# Side-chain changes in a minibinder against a DUF4242 protein

The target is a bacterial protein containing a DUF4242 domain.

Target sequence: MPTYVIEREINGIGDSSAEQLKAISQSSCNVLNKFGSDIKWNHSYVTGDKIYCVYDAPSEELIREHARQGGFPANSISKVASIISPATAE

Starting binder, 67 residues: SAALKAIFLGMMPDMFREHEADVKRNLREAKEEGEDEELEEALERDLKEAPKEFALNYSQIKEAFSQ

This is the structural model for those sequences.
């Protein structure tokens, strides 16, 4: 199943408290339950004004549908072609 | 913060309305074709249940970003 990186532009999201991030995560999980094994949320990186979400999904359209139901933006959706790291240099 | 709260309270309902519009359109198309009863039933169930699920998620976010 392909992996995607979703960019969500939310000004000031990096200032969120742990409790606020927990609520966002719970909301995401509640929406994900409707998709079962068709979408997998791996993790997200929260920066100052943007969230980078890493999902496994069969298509970009399903990611957009998840975004619409969750009410979080999907400003960019990029299919992962490969992953590189220091291990790749060995 | 008040700015983050305003962003979520404005954006979440707008995006959910887009979802509802898509489901209604897909249901009309499925009914016109009449070839997939399981799809029709799933879309009807979504229209009935998704607003309730959205309302719960919305209120959780609203509370977390309230003072």

The site spans two helical stretches of the target, Glu19 to Lys34 and Glu65 to Gly70, plus loops carrying Ile10, Phe72 and Pro73. The binder faces it with two helices. All structures and binding outcomes here are computed, not measured.

Each round starts from the best design so far and is judged against it. Changes carry forward only if they improve the prediction.

## Round 1: I61R

The binder's Ile61, on helix 2, rests against target Ala23, Ile24 and Ser27. Does arginine make the binder stick better?

Prediction: No, binding worsens. No reliable pose emerges, but a long, charged side chain probably suits this largely nonpolar patch poorly.

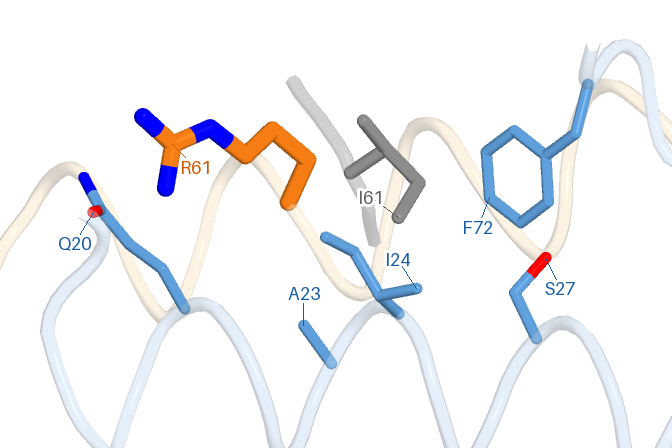
I61R overlaid on the earlier pose, with the old side chain gray, the new one orange, and target residues including Ala23, Ile24 and Ser27 blue. Only one of the repeated predictions is pictured each time, with dashes for its possible hydrogen bonds; the text follows the consensus of the predictions, so the two can differ.

## Round 2: M15N

On binder helix 1, Met15 touches target Ala67, Arg68, Gly71, Phe72 and Pro73. Does asparagine push affinity up or down?

Prediction: Down. The binder's placement is uncertain. A short, polar amide probably cannot cover as much surface as methionine.

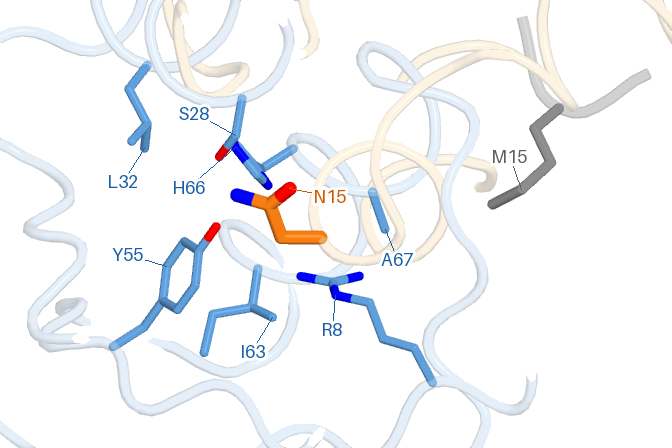
M15N overlaid on the earlier pose, with target His66 and Ala67.

## Round 3: D46Y

Asp46, on binder helix 2, has no steady target contact. Should we expect tyrosine to help?

Prediction: No, expect a decline. There is no dependable pose, and the contacts leave the loss unexplained.

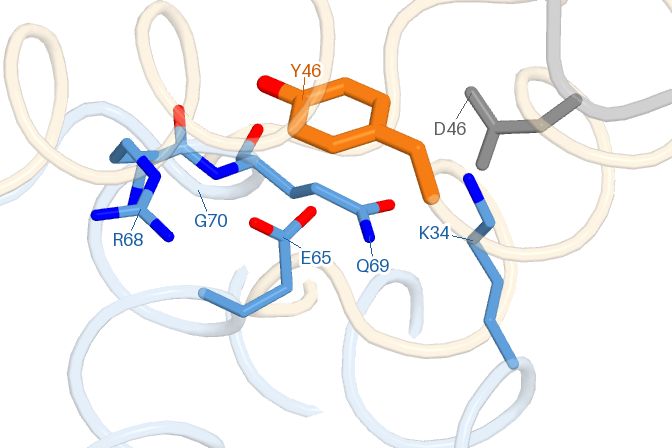
D46Y overlaid on the earlier pose, with target Lys34 and Gln69.

## Round 4: E53N

Glu53, on binder helix 2, lies against target Lys34 and forms a salt bridge with it. Is asparagine a gain or a loss?

Prediction: Seemingly a loss. The pose is unresolved, but a shorter, neutral residue gives up the charge pairing and perhaps some packing.

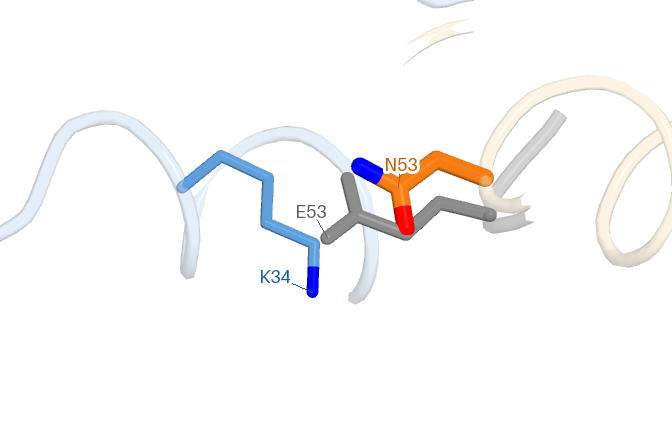
E53N with target Lys34.

## Round 5: H19L

His19, on binder helix 1, hydrogen-bonds to target Glu65 and touches Arg68 and Gln69. Does leucine tighten binding?

Prediction: No, it weakens binding. No clear pose results. Leucine's side chain cannot hydrogen-bond, which may matter among these polar neighbors.

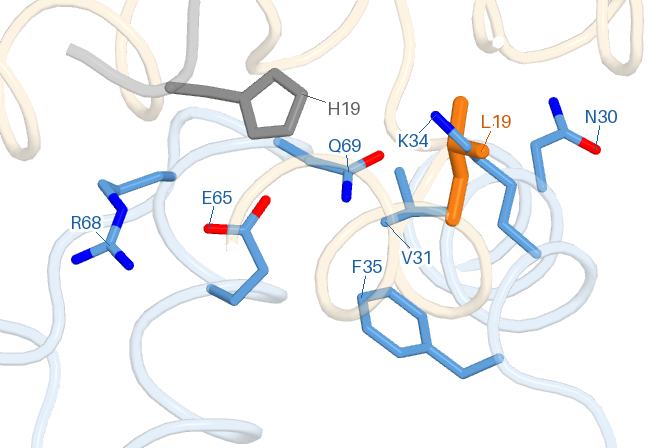
H19L overlaid on the earlier pose, with target Glu65, Arg68 and Gln69.

## Round 6: D46H/E53D

The binder's Asp46 lacks a steady partner, while its Glu53 pairs with target Lys34. Which way do histidine and aspartate move affinity?

Prediction: Down. The geometry is uncertain. Aspartate keeps the charge with less reach, though either change could be responsible.

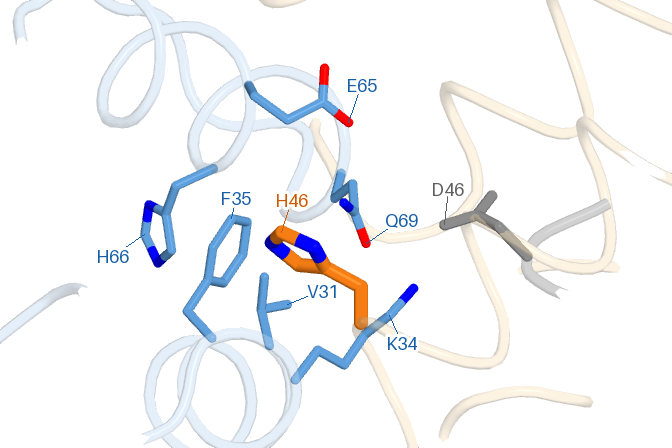
D46H overlaid on the earlier pose, with target Lys34 and Phe35.

## Round 7: F54L/F65I

On binder helix 2, Phe54 grazes target Gln69, and Phe65 leans on target Gln20 and Ile24. Should leucine and isoleucine improve things?

Prediction: No, a decline is expected. No convincing pose appears. Removing both rings may cost packing at the interface or within the binder.

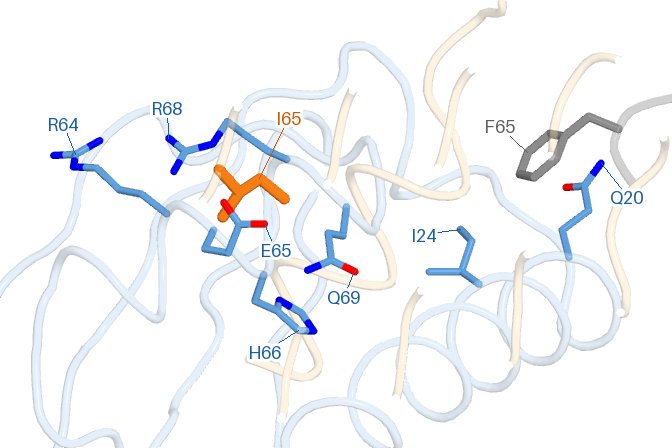
F65I overlaid on the earlier pose, with target Gln20 and Ile24.

## Round 8: D46E/E53L

Glutamate replaces the binder's unpartnered Asp46, and leucine replaces Glu53, its bridge to target Lys34. Gain or loss?

Prediction: Seemingly a gain, and both changes carry forward. Glu46 takes over the salt bridge, while Leu53 meets target Asn30, Val31 and Lys34. The pair plausibly divides the work between charge and nonpolar packing. Elsewhere, binder Asn57 gains a hydrogen bond to target Ser27, while binder His19 and Ile61 lose touch with target Arg68 and Ser27, respectively.

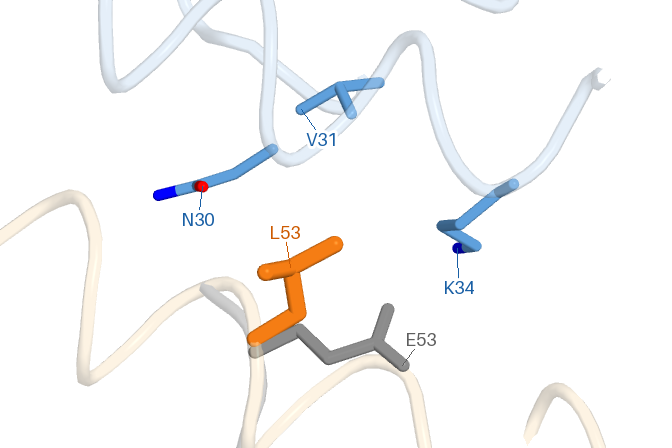
E53L with target Asn30, Val31 and Lys34.

## Round 9: H19N

The binder's His19 still hydrogen-bonds to target Glu65 and touches Gln69. Does asparagine hold on better?

Prediction: No, binding is far worse. With no trustworthy pose, we can only infer that polarity alone cannot replace histidine's reach and shape.

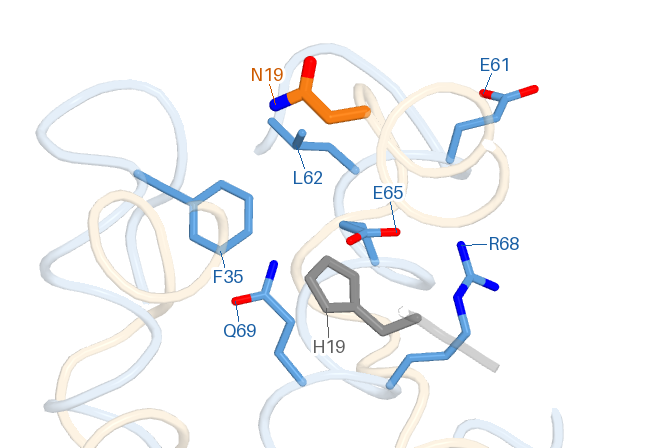
H19N overlaid on the earlier pose, with target Glu65 and Gln69.

## Round 10: D22L

Asp22, on binder helix 1, forms a salt bridge with target Arg68 but sits near the target's negative Glu65. Does leucine raise or lower affinity?

Prediction: Neither, it seems, so Asp22 stays. Leu22 rests against Arg68. New packing and reduced repulsion may offset the lost bridge.

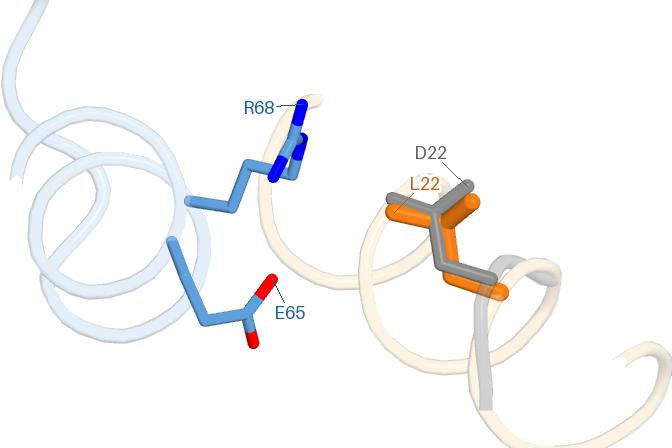
D22L with target Glu65 and Arg68.

## Round 11: D22E/F65W

Binder Asp22 pairs with target Arg68, and binder Phe65 touches target Gln20 and Ile24. Should the larger glutamate and tryptophan help?

Prediction: No, expect weaker binding. Both keep those partners, and binder His19 regains Arg68, so the contacts do not explain the decline.

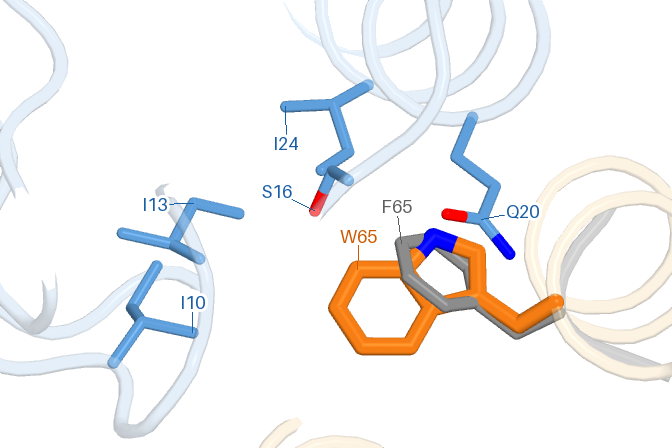
F65W with target Gln20 and Ile24.

## Round 12: A64I/F65Y

The binder's Ala64 touches target Gln20 and hydrogen-bonds to it through the backbone, while neighboring Phe65 meets target Gln20 and Ile24. Are isoleucine and tyrosine a gain or a loss?

Prediction: Seemingly a large loss. The binder cannot be placed reliably. Added bulk may crowd this end of helix 2.

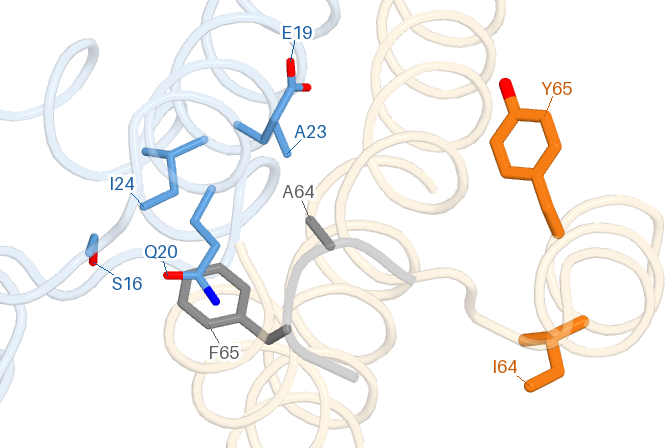
A64I/F65Y overlaid on the earlier pose, with target Gln20 and Ile24.

## Round 13: S1N/I61H

Ser1, in the binder's opening loop, hydrogen-bonds to target Gln20, and binder Ile61 touches target Ala23 and Ile24. Do asparagine and histidine strengthen binding?

Prediction: No, it becomes much weaker. The pose is unclear. As with arginine, polarity at 61 may be unwelcome, though S1N could contribute.

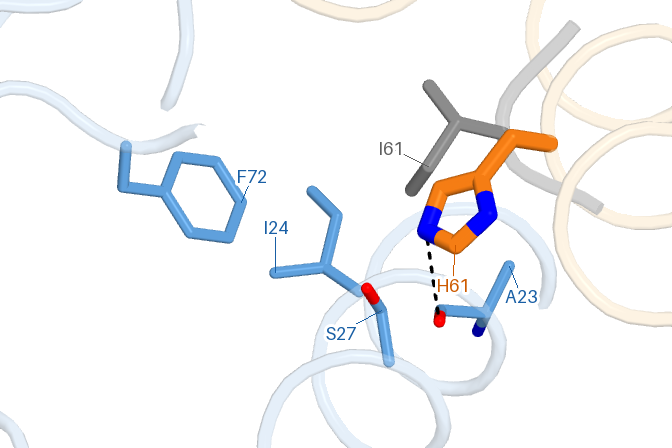
I61H with target Ala23, Ile24 and Ser27.

## Round 14: H19T

Threonine replaces binder His19 beside target Glu65 and Gln69. Does affinity go up or down?

Prediction: Sharply down. No firm pose emerges, but threonine is probably too short to stand in for the ring.

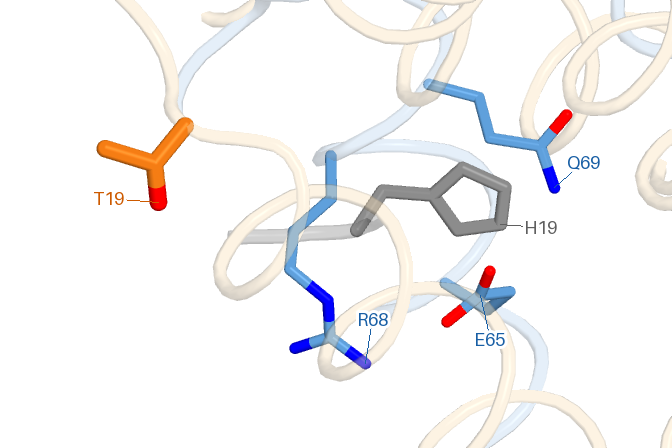
H19T overlaid on the earlier pose, with target Glu65, Arg68 and Gln69.

## Round 15: Q60I

Gln60, on binder helix 2, hydrogen-bonds to target Asn30. Should we expect isoleucine to do better?

Prediction: Yes, improvement is expected, and Q60I is kept. Ile60 settles against target Ala23. Binder Ile61 regains target Ser27, and binder Asn57 shifts its hydrogen bond to that serine's backbone. Broader nonpolar packing seems to outweigh the lost bond.

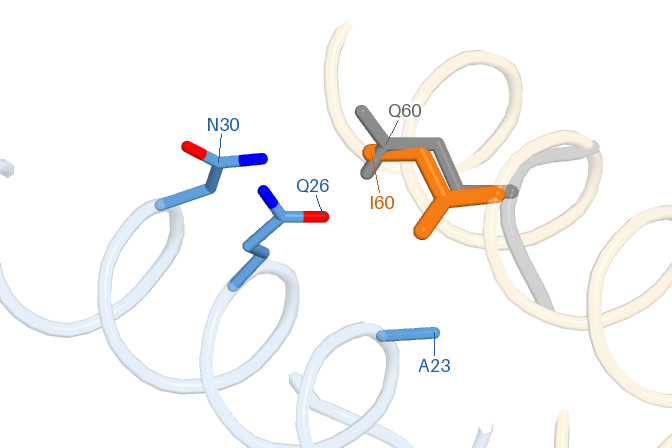
Q60I with target Ala23, Gln26 and Asn30.

## Round 16: I7Q/F8I

On binder helix 1, Ile7 only brushes target Ile10 and Asn11, while Phe8 contacts target Ile10, Ile13, Ile24 and Phe72. Do glutamine and isoleucine bring a gain or a loss?

Prediction: Seemingly a gain, and both stay. Gln7 lies against Ile10 and hydrogen-bonds to Asn11's backbone, while Ile8 retains Ile10 and Phe72. The new bond may help, but neither change is tested alone.

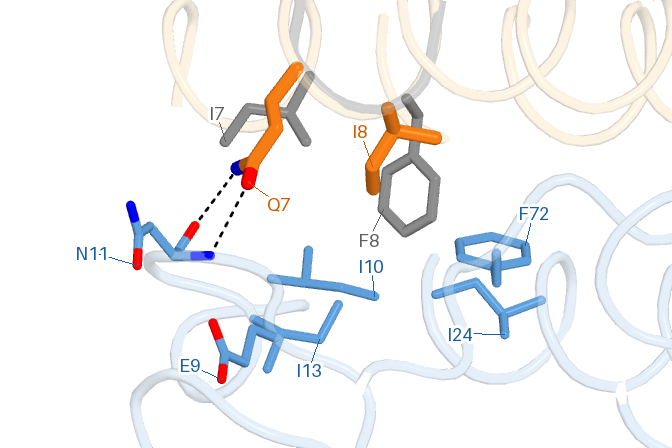
I7Q/F8I with target Ile10, Asn11 and Phe72.

## Round 17: M15F/N57Y

Binder Met15 nestles between target Ala67 and Pro73, and binder Asn57 hydrogen-bonds to target Asn30 and the Ser27 backbone. Do phenylalanine and tyrosine improve the grip?

Prediction: No, binding is far worse. No credible pose remains. Rigid rings may fit poorly where a flexible chain and a small amide sat.

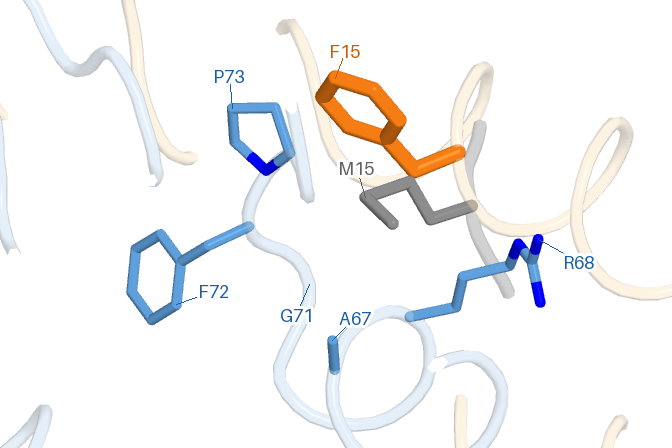
M15F with target Ala67, Arg68, Gly71, Phe72 and Pro73.

## Round 18: M11F/M15N

The binder's Met11 touches target Pro73, at the edge of the patch covered by binder Met15. Where do phenylalanine and asparagine send affinity?

Prediction: Down. Phe11 adds target Ile10, but binder Gln7 and Ile8 lose it. Asn15 touches only target Arg68 and Gly71, hydrogen-bonding to the latter's backbone. The lost packing probably outweighs the additions.

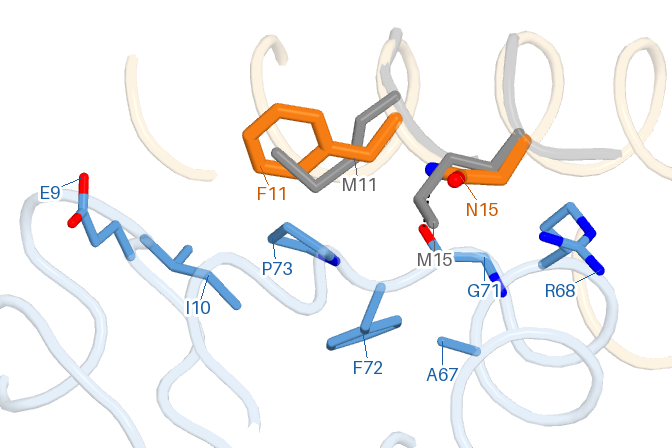
M11F/M15N with target Ile10, Arg68, Gly71 and Pro73.

## What this target wants

The best design combines I7Q/F8I/D46E/E53L/Q60I. It is predicted to bind far better than the start, with a confidently modelled interface.

Final sequence: SAALKAQILGMMPDMFREHEADVKRNLREAKEEGEDEELEEALERELKEAPKLFALNYSIIKEAFSQ

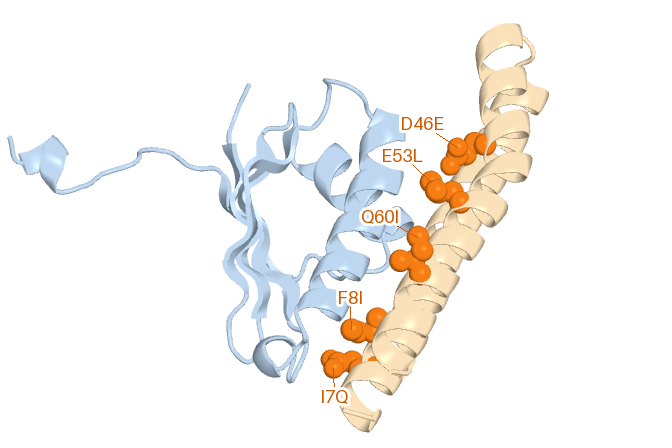
The final complex, with the target pale blue, the binder pale orange and the changed side chains as orange spheres.

On binder helix 1, the predictions favor Gln7 with Ile8 at the target's Ile10 loop, flexible methionines at 11 and 15 around target Pro73, and histidine at 19. Position 22 accepts either aspartate or leucine beside target Arg68.

On helix 2, they favor acidic Glu46 together with nonpolar Leu53 around target Lys34, and a small hydrogen-bonding Asn57. Nonpolar Ile60, Ile61, Ala64 and Phe65 cover the target's Gln20 to Ser27 stretch.

They argue against leucine, asparagine or threonine at binder position 19, asparagine at 15 or 53, tyrosine at 46 and arginine at 61. Extra bulk at 15, 57 or 64 and replacements for Phe65 also look risky, although that evidence comes only from paired changes.